Editing a minibinder against a diguanylate cyclase

The target is a diguanylate cyclase from Gammaproteobacteria.

Target sequence: MYIESHFQMMAKYNDRMNNQILSVVESLSPIDLTENKGAYFKSIIGTLNHILVGDIIWLSRFNLHSESYVSLKCVTTLPKPKSLSDVLYPDLKLYKCVRKKVDSALVNWLDKDINVSDFNRNLEYSNTAGIKSSRNFGELVSHLFNHQTHHRGQVSTLLNQMGHDIGATDFLYEIPEMSA

Starting binder sequence: MDVYEWLLDVDLDKLDVDNPNSPEFLEVIKQGYEIDPEEAFKVFNAFFPKFIKSKEELKELYDKAVSQ

Structure prediction before any mutation:
């Protein structure tokens, strides 16, 4: 149960962090949202879309790992990214809708669909160039969350440089406080 | 409330993503369309691009929903 509870905490952390970022980003002008700020994916909206592109790609692959992953089916209907830098949702209102539904799917999937034994199997997948790989499923789930946190750090830095504070970023707040 | 805000409360997990003619799917189409057809198209095209590629296809599903 430890690895399951860890990923459940990471999914809740992702949900909280995305809500905190969206609450700040919704007040930005279109220019501030789209302007190249020097990040690897250029702009705030470009970096946010890259995180979502990564999630769509991986969750679609994860959907193949078990027929019981019913919570991921709504992700598999989303447009397939053309590249890792694809800006699928340049419209912030639509971005927010998709981001929140993917976040809810991720929480529900880990809460309701996962069997702990699923982490003991490899996932076979093809990258965008058609190259096949086989890697441990649980380690790939760790990669998804690590990828999210890395790029959210880029977003929070850009926002801070613009004078915007996104609030508490500590993962600590997802860790239950235990009674004595 | 606009279509974007309304959608956040819709449970998409209960929809059959392979059957746009199911009663549950048509009811969701009807509700979103009646709020704002232009916003409904943007949202439904994003989530169900296989079935809703144009405003005309959305209108057809809406007409089915109201005729049920």
């Amino acid at each position: 149960m430890y690895i399951e509870s860890h990923f459940q905490m990471m999914a809740k952390y992702n949900d909280r962090m995305n809500n905190q970022i969206l609450s700040v980003v919704e007040s930005l002008s279109p220019i501030d949202l789209t302007e190249n700020k020097g990040a690897y994916f250029k702009s705030i909206i470009g970096t946010l879309n890259h995180i979502l592109v990564g999630d769509i790609i991986w969750l679609s692959r994860f959907n193949l790992h078990s027929e019981s992953y019913v919570s991921l089916k709504c992700v598999t209907t989303l447009p397939k990214p053309k590249s890792l830098s694809d800006v699928l949702y340049p419209d912030l209102k639509l971005y927010k809708c998709v981001r929140k539904k993917v976040d809810s799917a991720l929480v529900n999937w880990l809460d309701k669909d996962i069997n702990v034994s699923d982490f003991n199997r490899n996932l076979e997948y093809s990258n965008t160039a058609g190259i096949k790989s086989s890697r441990n499923f649980g380690e790939l789930v760790s990669h998804l969350f690590n990828h999210q946190t890395h790029h959210r750090g880029q977003v929070s830095t850009l926002l801070n440089q613009m004078g915007h504070d996104i609030g508490a970023t500590d993962f600590l707040y997802e860790i239950p406080e235990m009674s004595a | 409330m606009d279509v974007y805000e309304w959608l956040l409360d819709v449970d998409l997990d209960k929809l059959d993503v392979d059957n746009p003619n199911s009663p549950e799917f048509l009811e969701v189409i009807k509700q979103g369309y009646e709020i704002d057809p232009e916003e409904a198209f943007k949202v439904f095209n994003a989530f169900f691009p296989k079935f809703i590629k144009s405003k005309e296809e959305l209108k057809e599903l809406y007409d089915k929903a109201v005729s049920q």

All structures and binding outcomes here are computed predictions, untested by experiment.

1. What happens when the binder's loops receive D2E and D13H? Prediction: The design ranks far worse than the start. Binder D2 originally forms a salt bridge with target K93, and binder D13 hydrogen-bonds to target N108. Glutamate lengthens the first side chain, while histidine replaces the second with a mostly neutral ring. The edited binder cannot be placed reliably on the target, so neither edit can be singled out.

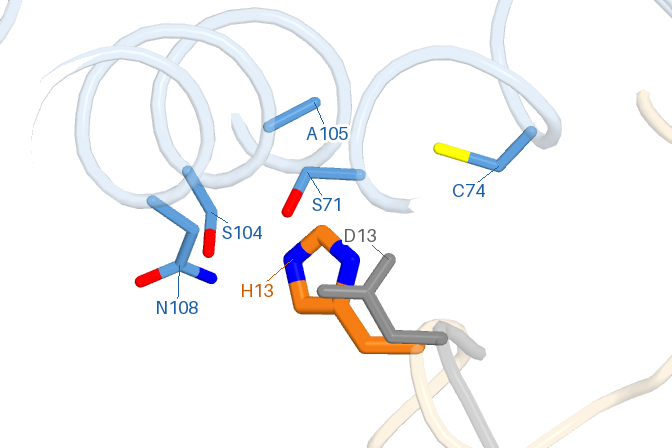
Binder edit D13H is shown with the old side chain gray, the new one orange, and target S71, C74, S104, A105 and N108 blue. Here and below, any dashes link polar atoms that lie close in one sampled model; the text goes by what most predictions agree on, which may be fewer bonds.

2. How does the starting design respond to D13E together with A46L in helix 3? Prediction: Computed binding goes down sharply. Binder E13 keeps the hydrogen bond to target N108. Binder L46 reaches beyond alanine's partner, target L94, to L78, P79 and Y89, but binder Y4 loses target C97 and binder V17 loses target T77. The bulkier leucine may push the binder out of position, though its effect is not isolated.

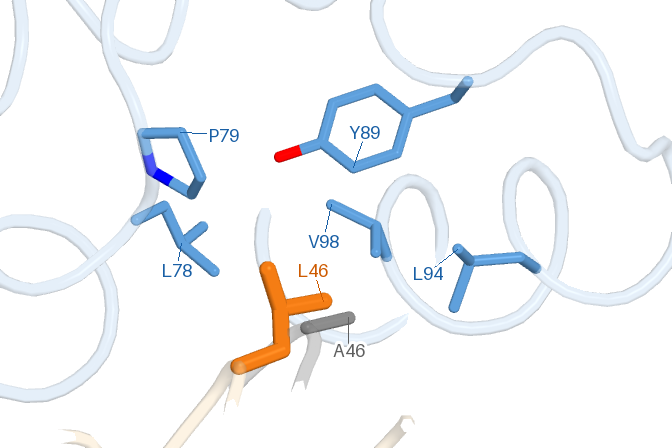
Binder edit A46L is shown with target L78, P79, Y89, L94 and V98.

3. What do D2N, L8H and V17R do together? Prediction: They are expected to reduce affinity greatly. In the starting design, binder D2 pairs with target K93, binder L8 in helix 1 rests against target C97 and K100, and binder V17 touches target T77. No dependable bound structure emerges. Removing an acid and adding arginine plausibly suits this lysine-rich surface poorly.

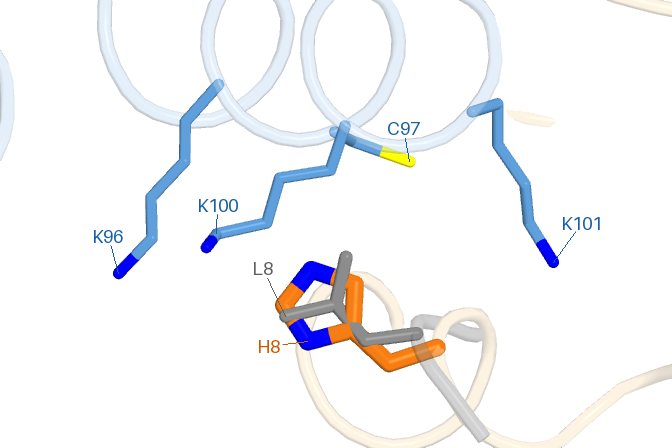
Binder edit L8H appears beside target K96, C97, K100 and K101.

4. What is the effect of the loop edit P49G alone? Prediction: It ranks worse, and the start remains the best design so far. At binder position 49, proline and glycine both merely graze target T77, so the contacts do not explain the result.

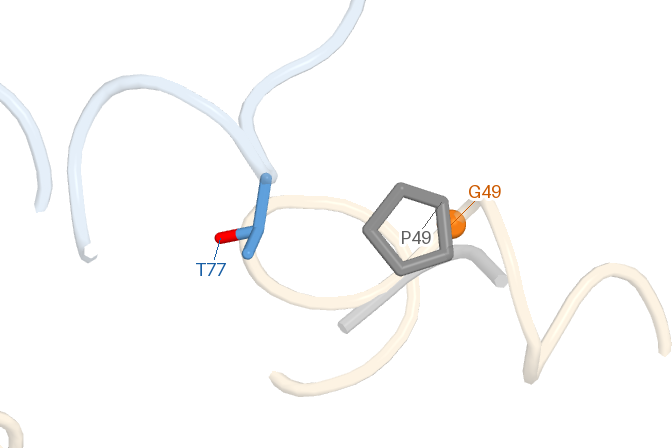
Binder edit P49G is drawn with target T77.

5. How does L7F in helix 1 fare? Prediction: Computed binding goes up, and the edit is carried forward. Binder L7 lies against target C97, whereas F7 lies against target K101, and both hydrogen-bond to K101 through the backbone. Elsewhere, binder L12 gains contact with target C74, binder V17 meets target K73, and binder D18 forms a salt bridge with that lysine. The broad aromatic ring may fit the hydrocarbon stem of K101 and help settle the neighbouring binder loop.

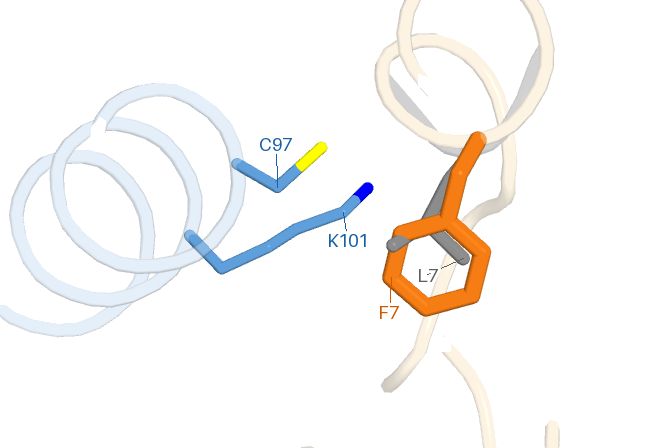
Binder edit L7F is shown with target C97 and K101.

6. With F7 in place, what does D2E do? Prediction: This edit is expected to reduce affinity relative to the best design so far. The salt bridge to target K93 survives, but binder P49 loses contact with target T77. Since the charge is unchanged, the extra side-chain length may shift how the binder sits.

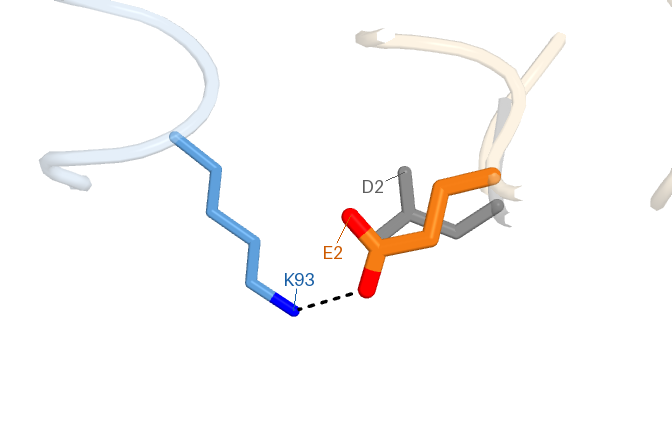
Binder edit D2E appears with target K93.

7. What follows from combining Y4V, D18E and A46D? Prediction: The combination ranks far worse. Beforehand, binder Y4 in helix 1 covers target K93 and L94, binder A46 also touches L94, and binder D18 pairs with target K73. The new arrangement is too uncertain to interpret. Shrinking the tyrosine and putting a charge beside L94 could both spoil hydrophobic packing.

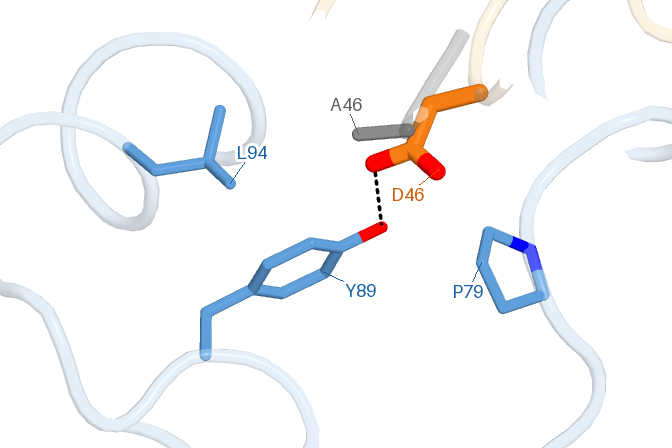
Binder edit A46D is drawn with target P79, Y89 and L94.

8. How do L8V, D13N and P49A affect the design? Prediction: Computed binding goes down. Binder V8 retains leucine's contacts with target C97 and K100 and its backbone hydrogen bond to K101. Binder position 13 only brushes the target, at S71 and N108 before and V70 and S71 after. Binder A49 gives up proline's contact with target T77. That loss or the smaller valine could be responsible.

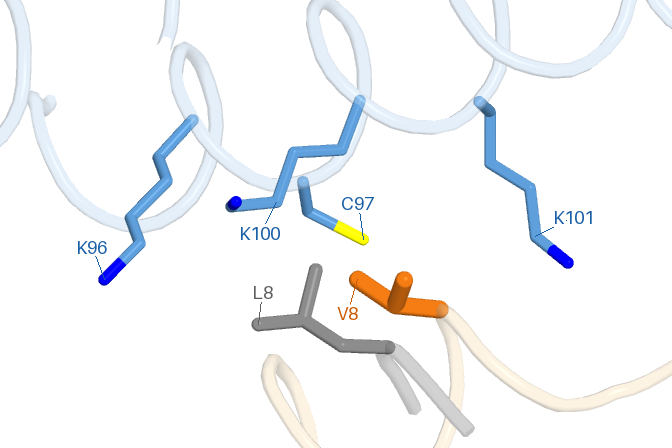
Binder edit L8V is shown with target K96, C97, K100 and K101.

9. What comes of E5L, L8F and A46L? Prediction: These edits are expected to reduce affinity substantially. Binder E5 in helix 1 has no lasting target contact, while binder L8 sits against target C97 and K100, and binder A46 against target L94. The variant has no trustworthy placement. A46L also appears in the large drop of step 2, hinting at limited room, but it is never tested alone.

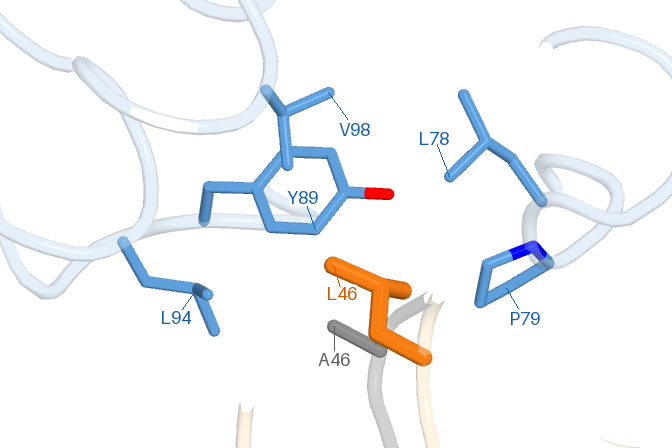
Binder edit A46L appears among target L78, P79, Y89, L94 and V98.

10. What if D2E is paired with the loop edit V10Q? Prediction: The pair ranks far worse than the best design so far. Binder E2 still pairs with target K93, and binder Q10 keeps valine's backbone hydrogen bond to target K101. D2E alone costs less in step 6, which suggests that the polar glutamine adds a penalty, although these contacts do not reveal why.

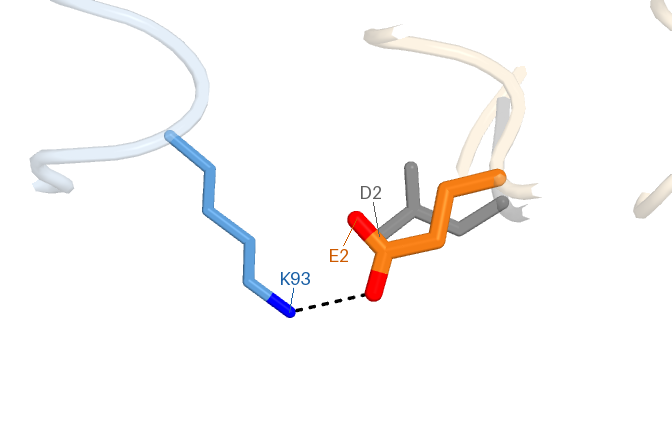
Binder edit D2E is drawn beside target K93.

11. How does the binder respond to F47M in helix 3 and K50E in the following loop? Prediction: The edits are expected to enhance affinity, and both join L7F. Binder M47 keeps the backbone hydrogen bond to target T77 and contacts with L78, V98 and K101, but leaves C97. Binder A46 trades contact with target L94 for a backbone hydrogen bond to target Y89, binder F48 replaces P49 against T77, and binder V17 reaches target C74. Flexible methionine may fit this hydrophobic patch more easily than a rigid ring. Binder position 50 makes no persistent contact before or after, but its new negative charge could complement the target's lysines.

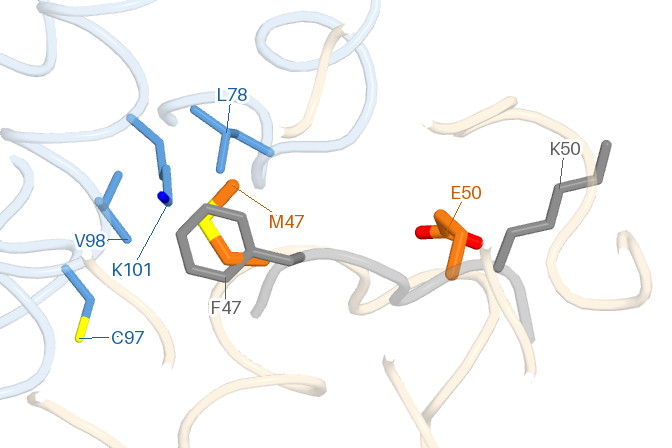
Binder edits F47M and K50E are shown with target L78, C97, V98 and K101.

12. What results from L8W, V10Q and V17T? Prediction: Computed binding goes down steeply. In the best design so far, the backbones of binder L8 and V10 hydrogen-bond to target K101, and binder V17 nestles against target K73, C74 and T77. The edited complex cannot be modelled with confidence. Tryptophan's bulk or the added loop polarity might be at fault, and V10Q is already suspect from step 10.

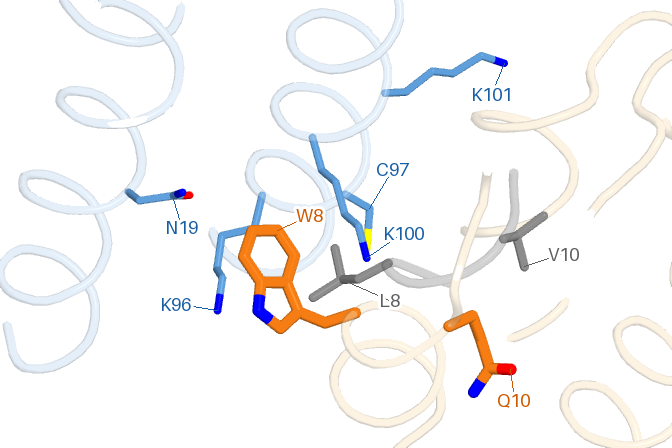
Binder edits L8W and V10Q appear with target N19, K96, C97, K100 and K101.

13. Where do the loop edits D13N, D18S and P49G leave the design? Prediction: It ranks better, and all are kept. Binder N13 still touches target N108 but loses aspartate's hydrogen bond to it and salt bridge to target K112. Binder S18 gives up the salt bridge to target K73. Binder G49 exchanges proline's contact with target P79 for a backbone-to-backbone hydrogen bond with T77. Binder K42 and A46 also gain target L94, and binder M47 gains target C74. Glycine may let the backbone approach T77, but given step 4, any benefit probably depends on the other edits now present.

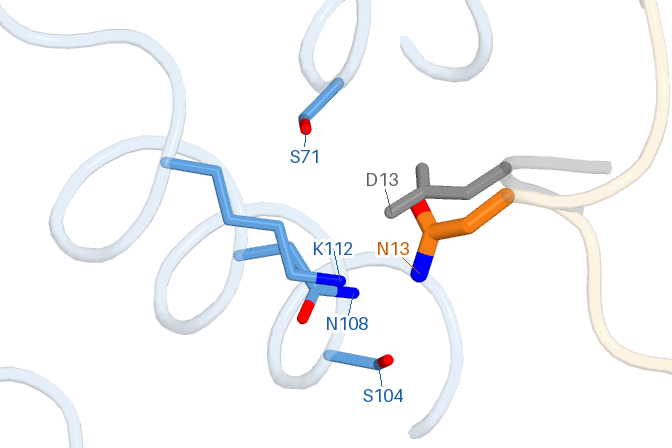
Binder edit D13N is drawn with target S71, S104, N108 and K112.

14. What happens with F7I plus K42E in helix 3? Prediction: Together they are expected to reduce affinity markedly. Binder F7 by now touches both target C97 and K101, whereas I7 keeps only C97. The backbone hydrogen bonds from binder positions 7 and 8 to K101 disappear, as does the salt bridge from binder D2 to target K93. Binder E42 touches target L94 just as lysine does. The losses point toward the branched isoleucine unsettling helix 1, though K42E may contribute.

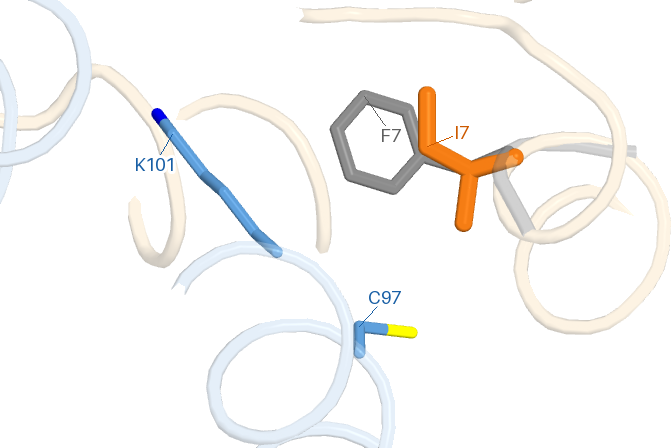
Binder edit F7I is shown with target C97 and K101.

15. How do the loop edit S22T and the reversal M47F fare? Prediction: The design ranks far worse, so neither is kept. Binder position 22 has no stable target contact either way. Binder F47 touches target C97 in place of C74, while binder V17 loses target C74, binder K42 loses target L94, and binder A46 loses its hydrogen bond to target Y89. This partly mirrors step 11 and supports a better fit for methionine, although neither step isolates it.

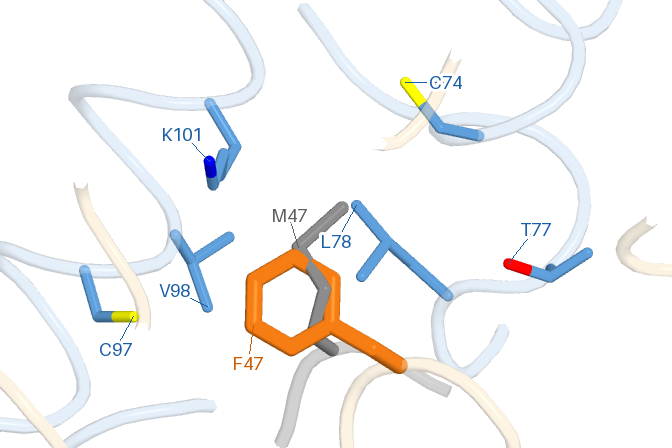
Binder edit M47F appears with target C74, T77, L78, C97, V98 and K101.

The best design overall comes from step 13 and carries L7F, D13N, D18S, F47M, P49G and K50E. It ranks far better than the start, and its interface is predicted with confidence.

Final binder sequence: MDVYEWFLDVDLNKLDVSNPNSPEFLEVIKQGYEIDPEEAFKVFNAMFGEFIKSKEELKELYDKAVSQ

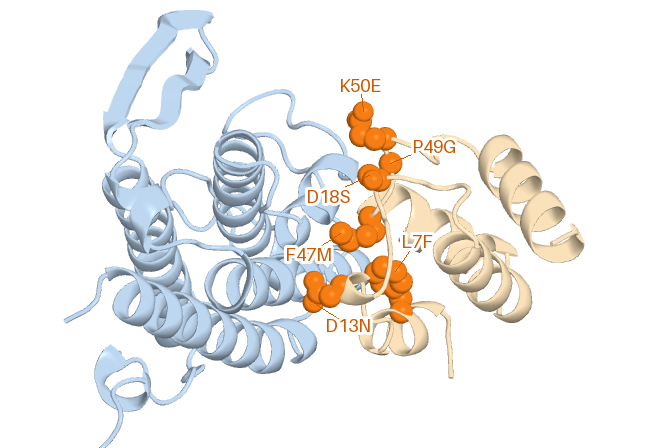
The whole final complex is shown with the target pale blue, the binder pale orange, and side chains that differ from the start as orange spheres.

The predictions favor a binder that covers the target's hydrophobic residues and lysine stems while making backbone hydrogen bonds to target K101, T77 and Y89. In and around helix 1, that means a short acid at binder position 2 for target K93 and an aromatic ring at position 7 for target C97 and K101. These preferences rest on single edits. Combined edits support keeping tyrosine at binder position 4, leucine at 8, and valine at 10 and 17.

In and after helix 3, the predictions favor a small alanine at binder position 46, beside target Y89 and L94, and a flexible methionine at 47, against target C74, L78, V98 and K101. Binder residues 48 to 51 gather around target T77, with binder E50 also touching target K80, and glycine at 49 is favored only in company with other edits. The predictions discourage lengthening binder D2 or placing glutamine at 10 and, less certainly, isoleucine at 7, rings at 8, and bulk or charge at 46.